# Redesigning a minibinder for a cupin domain protein

The target was a cupin domain protein from Alphaproteobacteria.

Target sequence: MFELDMTEGWEPVPDTTGIAQKPLSGNFDEANAQGYRTRCVRVAPGGETDEPFVHAYWEEVFVLEGTLTSKADGTSVTAPAYVIRPPGTPHGPILSEGGCVLIEFQYFSDRSLGMREHLDHMALGESGGAN

Starting binder sequence: SLREEMREEFRENRKRLKELLEKAKETGSEEDFVEYLKELASMQGKDYSEKQLKRFLKRNPGFFEIMDEEIFDEMWDFRERQFERQLDREFN

Predicted complex (target, then binder):
Amino acid sequence: MFELDMTEGWEPVPDTTGIAQKPLSGNFDEANAQGYRTRCVRVAPGGETDEPFVHAYWEEVFVLEGTLTSKADGTSVTAPAYVIRPPGTPHGPILSEGGCVLIEFQYFSDRSLGMREHLDHMALGESGGAN
Amino acid sequence: SLREEMREEFRENRKRLKELLEKAKETGSEEDFVEYLKELASMQGKDYSEKQLKRFLKRNPGFFEIMDEEIFDEMWDFRERQFERQLDREFN
């Protein structure tokens, strides 16, 4: 268990203004449509993205602090807030005038990978077996 | 009934979007992918410009190779559950 260091360890998010991330856990392999990622995201005041985004993974966002705004329609959510996006859903660009802090959960479902066979096998035994 | 008419429209929207996606995958045309994305976004109340969507496609050249029928169905099944909840609230 770790407390988050909100001062250091932030990595810039490519193609954004004022947005940084701190990976927490996971083995995200977007090129092969596999795995998951949990990350903390910080949006500085006035931070934004310029373009809409569409991705082939599920995304769950918990807004811990501040306000997140969609530039597409001007709608906002303020902490505490929860957002879930299924695969293939256009969203953004985003803006946070006052800044915000998010936890993001991003993952591929077994169906999206064509790995239903692997799930059936993983349901066997104690570590991957039937319940 | 009004409820059943709304369900029929929802099913027709699914069919139309799925046909647009399959057409875009078959032709490989950037314009067909843009048409699909604009229609999907419009159903969410969002209006993206052609320029924005073309830029996304250029930045994500493998995206539609990953988007298949199962991912589309997963997305739409989620939308359908939300739609049915709204109908239940409307008619309770």
């Amino acid at each position: 268990m770790f407390e988050l260091d909100m001062t250091e360890g932030w990595e810039p998010v490519p193609d954004t203004t004022g947005i940084a991330q701190k990976p927490l856990s996971g083995n995200f392999d977007e090129a092969n449509a596999q795995g998951y990622r949990t990350r903390c995201v910080r949006v500085a005041p006035g931070g934004e993205t310029d373009e809409p985004f569409v991705h082939a993974y599920w995304e769950e966002v918990f807004v811990l602090e501040g306000t997140l705004t969609s530039k597409a329609d001007g709608t906002s959510v303020t902490a505490p807030a929860y957002v879930i996006r299924p695969p293939g859903t256009p969203h953004g660009p985003i803006l946070s005038e006052g800044g915000c802090v998010l936890i993001e959960f991003q993952y591929f479902s077994d169906r999206s990978l064509g790995m239903r066979e692997h799930l059936d096998h993983m349901a066997l035994g104690e570590s991957g077996g039937a319940n | 009934s009004l409820r059943e008419e709304m369900r029929e429209e929802f099913r027709e929207n699914r069919k139309r979007l799925k046909e647009l996606l399959e057409k875009a995958k078959e032709t490989g045309s950037e314009e067909d992918f843009v048409e699909y994305l604009k229609e999907l976004a419009s159903m969410q109340g969002k209006d993206y410009s052609e320029k924005q969507l073309k830029r996304f496609l250029k930045r994500n050249p493998g995206f539609f190779e990953i988007m298949d029928e199962e991912i589309f169905d997963e997305m739409w099944d989620f939308r359908e559950r939300q739609f049915e909840r709204q109908l239940d609230r409307e008619f309770n």

Every structure and binding outcome described here was computed, and none was measured in an experiment.

## 1. I71L and E74D

This mutant ranked far worse than its parent, the starting binder. In the parent's helix 4, I71 lay against target P87, while E74 hydrogen-bonded to target W58 and S109. The mutant could not be placed reliably on the target. The shorter aspartate may have fallen short of its partners, but the effects of the two substitutions could not be separated.

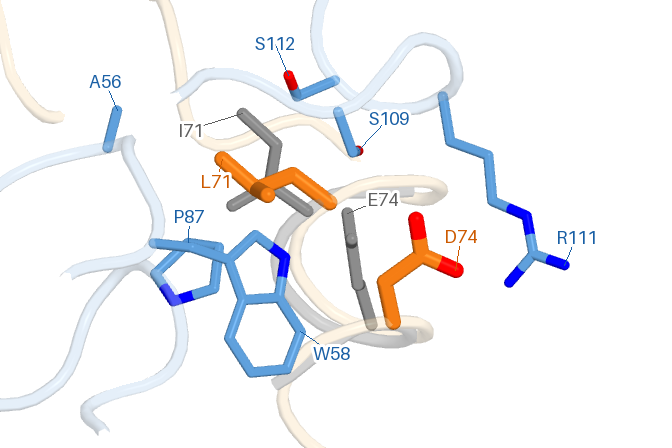
I71L and E74D laid onto the parent's pose near target W58, P87 and S109, with old side chains gray, new ones orange and target residues blue. The close-ups each come from a single predicted structure, whose polar contacts are dashed; the discussion ignores those that don't recur across predictions.

## 2. R81A

R81A ranked about the same as the parent, which was retained. The arginine, in helix 4, had no consistent partner on the target, and alanine only grazed target D120. The long, charged side chain apparently contributed little in this pose.

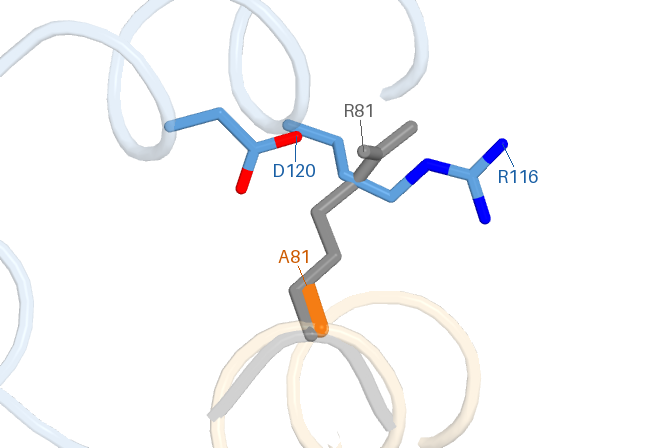
R81A near target R116 and D120, with the parent laid onto the mutant's pose.

## 3. R59E

With R59E, the binder ranked far worse and had no dependable binding pose. In the parent, this helix 3 arginine only brushed target D15 and E51. Both are acidic, so reversing the charge plausibly turned attraction into repulsion. Charges can act over a distance even where direct contact is slight.

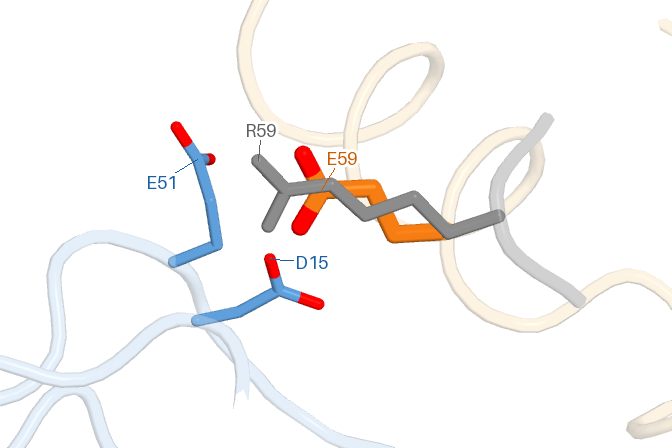
R59E laid onto the parent's pose beside target D15 and E51.

## 4. Y48L

The Y48L mutant ranked far worse, and its position on the target became uncertain. From a binder loop, Y48 had nestled against target P52, A72, P90 and G92 and hydrogen-bonded to the G92 backbone. Aromatic rings pair well with proline rings. Leucine offers neither that flat face nor a hydroxyl, which probably cost the binder an anchor.

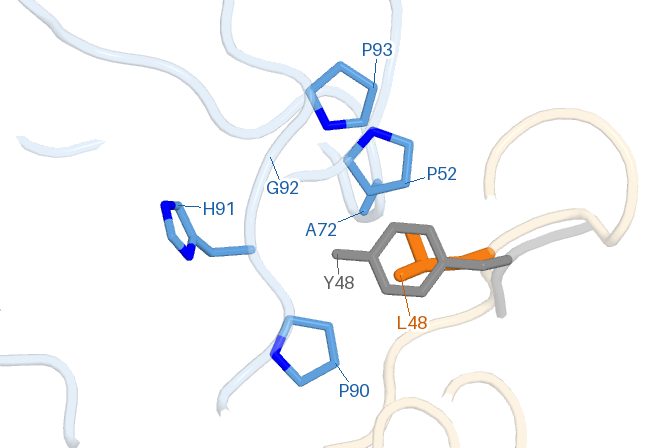
Y48L among target P52, A72, P90 and G92.

## 5. R59N and I66M

Together, R59N and I66M ranked far worse, leaving no trustworthy pose. Asparagine removed the positive charge near target D15 and E51, while methionine replaced a binder loop isoleucine that had rested on target A56. Given the R59E result, losing the arginine was a reasonable suspect, though this mutant did not isolate it.

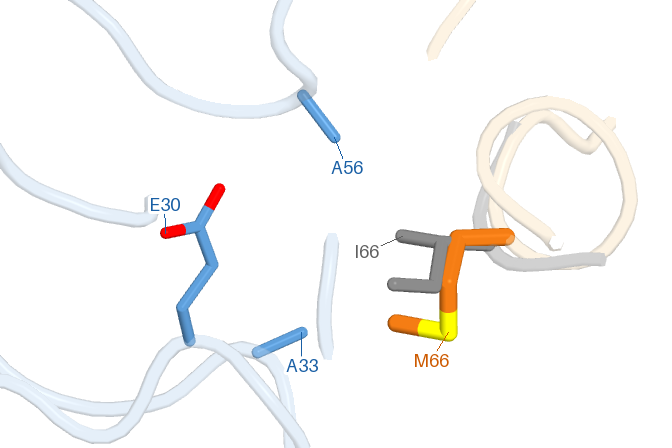
I66M laid onto the parent's pose near target E30, A33 and A56.

## 6. M75L

M75L also ranked far worse, with no clear placement on the target. The helix 4 methionine had covered target P86, P87 and G88. Leucine is similarly hydrophobic, but it is shorter and branched, so it may have been unable to follow this loop as the flexible methionine did.

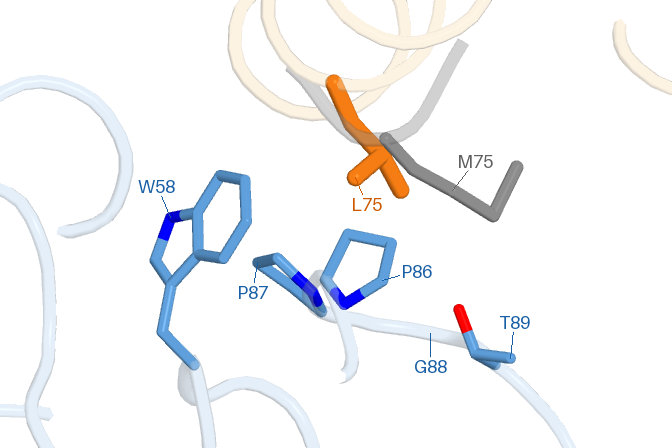
M75L laid onto the parent's pose at target P86, P87 and G88.

## 7. F56Y

F56Y ranked worse than the parent. Phenylalanine, in helix 3, had pressed against target F53 and V54. Tyrosine kept those contacts, reached target P52 and added a hydrogen bond to the V54 backbone. The contacts alone did not explain the decline, although the larger side chain may have crowded the site.

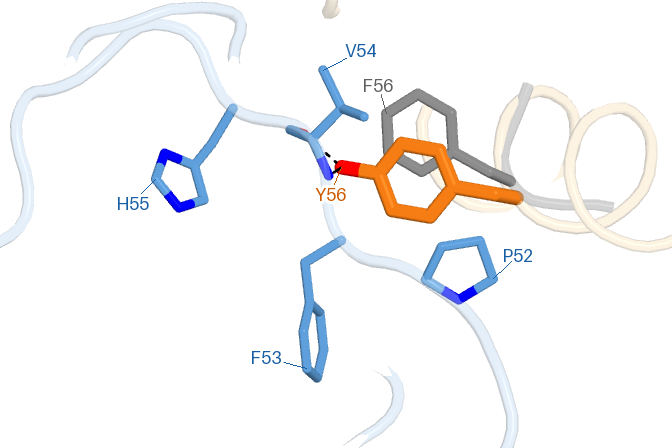
F56Y beside target P52, F53 and V54.

## 8. Y48F and I71M

This pair ranked far worse, and no convincing pose emerged. Phenylalanine preserved the ring at binder position 48 but lacked the hydroxyl, the likely donor to the target G92 backbone. Methionine replaced the isoleucine on target P87. The result was consistent with a need for tyrosine, as Y48L had suggested, but I71M could have contributed.

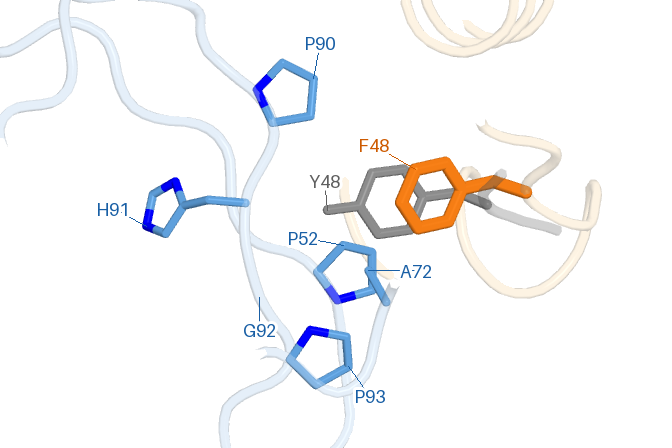
Y48F laid onto the parent's pose among target P52, A72, P90 and G92.

## 9. R55F

R55F left the ranking essentially unchanged and was not carried forward. The helix 3 arginine had formed a salt bridge with target E51, whereas phenylalanine simply leaned on that residue. Elsewhere, binder E70 gained a salt bridge with target R111. The E51 bridge therefore seemed dispensable, perhaps because the new one compensated.

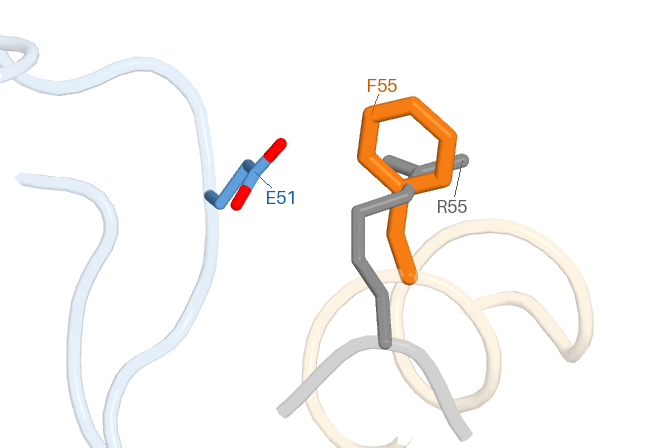
R55F next to target E51.

## 10. R55N and E74F

Combining R55N with E74F gave a mutant that ranked far worse and could not be positioned with confidence. Asparagine gave up the salt bridge with target E51, and phenylalanine could not make the hydrogen bonds to target W58 and S109. Since R55F had tolerated losing that bridge, the bulky ring at position 74 was a plausible but unproven cause.

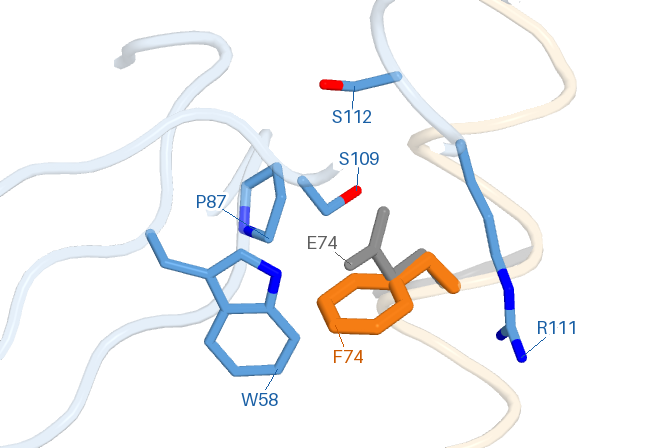
E74F laid onto the parent's pose near target W58, S109 and R111.

## 11. F56A

The F56A mutant ranked far better and became the new parent. Alanine touched target P52 instead of F53 and V54, and the binder shifted on the target. Binder L37 and L53 gained contact with target P90, and binder N60 formed a hydrogen bond with target E30. Binder A41 left target P90, and binder M75 left target G88.

Taken with F56Y, this suggested that a large ring here had kept the binder from settling into a more favorable position. A residue can make hydrophobic contacts and still be in the way.

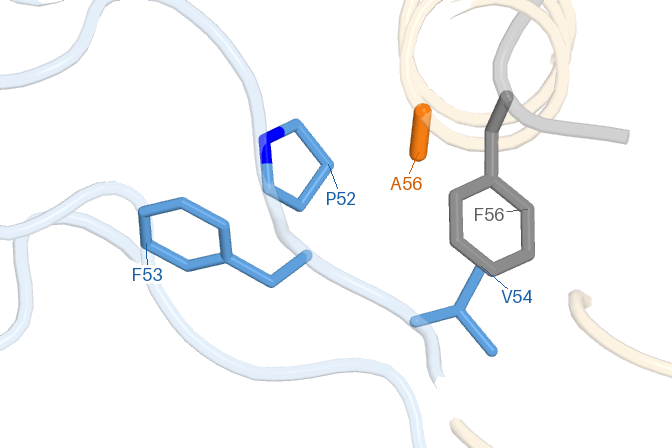
F56A beside target P52, F53 and V54.

## 12. R85H

Against the new parent, R85H ranked about the same and was set aside. This helix 4 arginine had only skimmed target L124 and G125, and histidine found no lasting partner. The position seemed too peripheral to matter much.

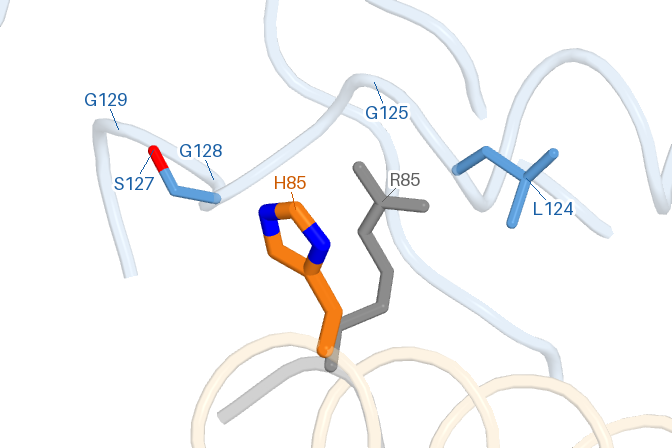
R85H near target L124 and G125.

## 13. I71P

I71P ranked level with the parent, so isoleucine stayed. Proline maintained the contact with target P87, while binder M67 also reached P87 and binder E74 settled against target W58. Proline often disrupts helices, but its place near the start of helix 4 may have made it tolerable.

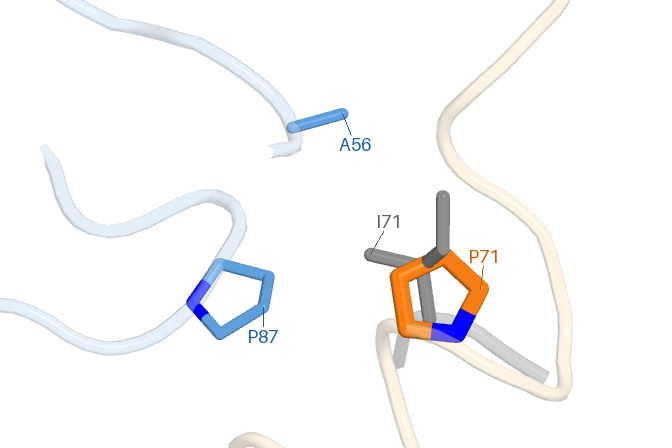
I71P near target A56 and P87.

## 14. R55K and I71A

The mutant carrying R55K and I71A ranked worse. Lysine preserved the salt bridge with target E51, but alanine scarcely reached target P87. Although binder M67 picked up contact with P87, binder L53 lost target P90 and binder I66 lost target E30. Thinner hydrophobic coverage was a likely explanation, though neither substitution was tested alone.

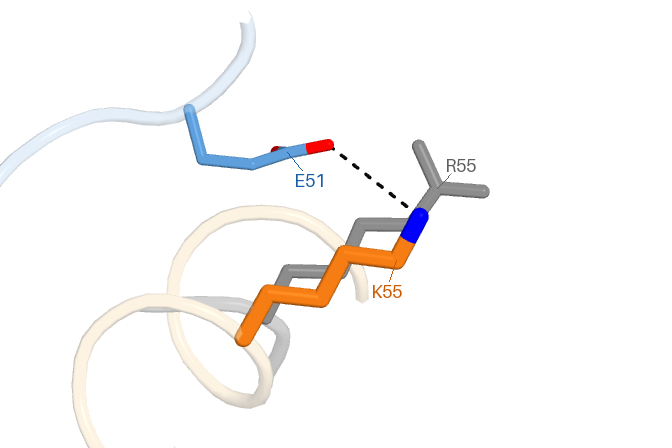
R55K next to target E51.

## 15. I66M and E74L

I66M with E74L ranked much like the parent and was not kept. Methionine stayed on target A56 and exchanged target E30 for A33. Leucine lost the hydrogen bonds to target W58 and S109, but it also removed a negative charge near target D110 and lay against target R116.

Binder D77 gained a salt bridge with target R116, and binder R89 a hydrogen bond to the target G125 backbone, while binder L37 and M75 lost target V54 and P87, respectively. Gains and losses may have balanced, and E74 was evidently replaceable in this setting.

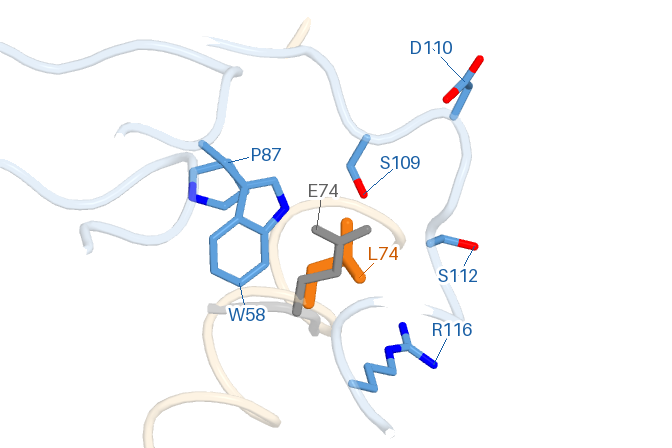
E74L near target W58, S109, D110 and R116.

## 16. F63E and I66N

These two substitutions in a binder loop ranked worse. F63 had spanned target V54, H55, A56 and G88. Glutamate lost G88 but hydrogen-bonded to the target A56 backbone, while asparagine only grazed target E30, A33 and A56. The hydrogen bond from binder N60 to target E30 disappeared, as did a salt bridge from binder R81 to target D120. The loop appeared to prefer hydrophobic side chains, though the blame could not be divided.

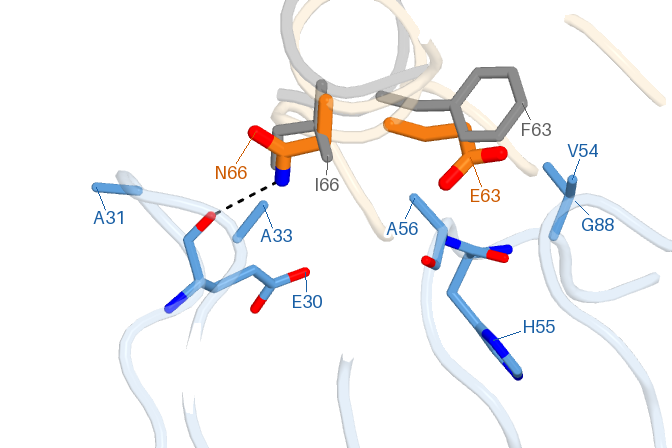
F63E and I66N near target E30, A33, V54, H55, A56 and G88.

## 17. F78I

F78I ranked far worse. The helix 4 phenylalanine had sat against target W58, I84, P86 and A123. Isoleucine kept only W58 from that group and met target R116 and L119 instead. Binder L57, N60 and M67 gained contacts, while binder L53, A56 and I66 lost some. A smaller, branched side chain probably could not fill the hydrophobic site as the broad ring had.

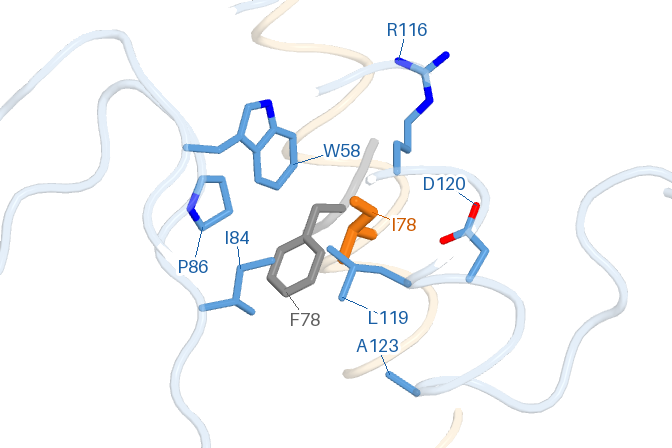
F78I among target W58, I84, P86, R116, L119 and A123.

## 18. K46L and I66L

With K46L and I66L, the mutant ranked better and replaced the parent. At binder loop position 46, leucine kept the contact with target A72 and added target D73. At position 66, it lay against target E30 and A56, as isoleucine had. Binder L53 lost target P90, and binder R81 lost its salt bridge with target D120. A closer hydrophobic fit might have explained the gain, but neither substitution could be credited alone.

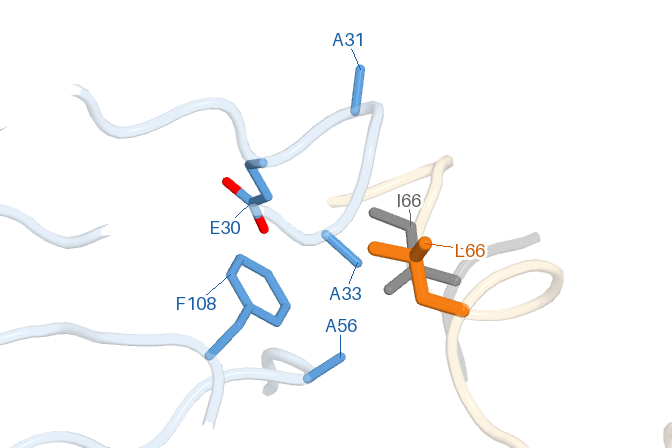
I66L near target E30, A33 and A56.

## The final design

The best design carried K46L, F56A and I66L. It ranked far better than the starting binder, and its interface was predicted with confidence.

Final binder sequence: SLREEMREEFRENRKRLKELLEKAKETGSEEDFVEYLKELASMQGLDYSEKQLKRALKRNPGFFELMDEEIFDEMWDFRERQFERQLDREFN

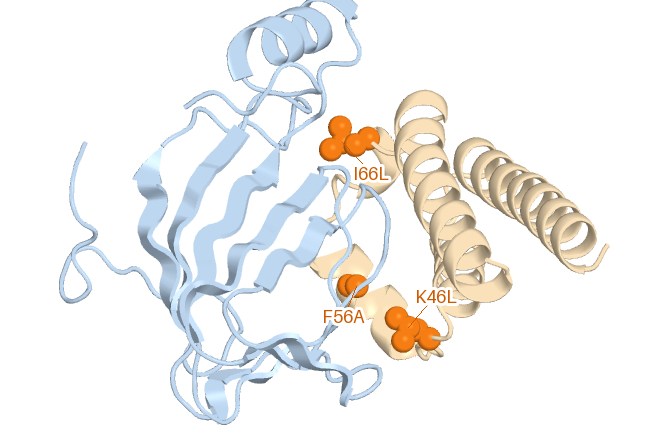
The final complex, with the target pale blue, the binder pale orange and the side chains that differ from the start shown as orange spheres.

## What this target wants from a binder

The predictions favored hydrophobic coverage of the target's proline-rich loops. Binder Y48 lay among target P52, A72 and P90 and hydrogen-bonded to the G92 backbone, with binder L37 and L40 also on P90. Binder M75 covered target P86 and P87, and binder F78 met target W58, I84 and P86. Tyrosine, methionine and phenylalanine were preferred at 48, 75 and 78, where branched hydrophobic replacements ranked far worse.

The largest predicted gain came from a small side chain, alanine, at binder position 56 beside target P52. Around this core, the predictions favored phenylalanine at 63 and leucine at 46 and 66, although these positions were changed only in pairs. Isoleucine or proline served at 71.

Among polar binder residues, arginine was favored at 59, near the target's acidic D15 and E51. In the final model it hydrogen-bonded to the target P14 backbone and rested on target F53. Binder N60 hydrogen-bonded to target E30 and the V54 backbone. The salt bridges from binder R55 to target E51 and from binder E74 to target R111 involved more replaceable residues, and positions 81 and 85 tolerated the changes tried.

The predictions argued against an aromatic ring at 56, a negative charge at 59, polar residues at both 63 and 66, and any assumption that one hydrophobic side chain can stand in for another at 48, 75 or 78.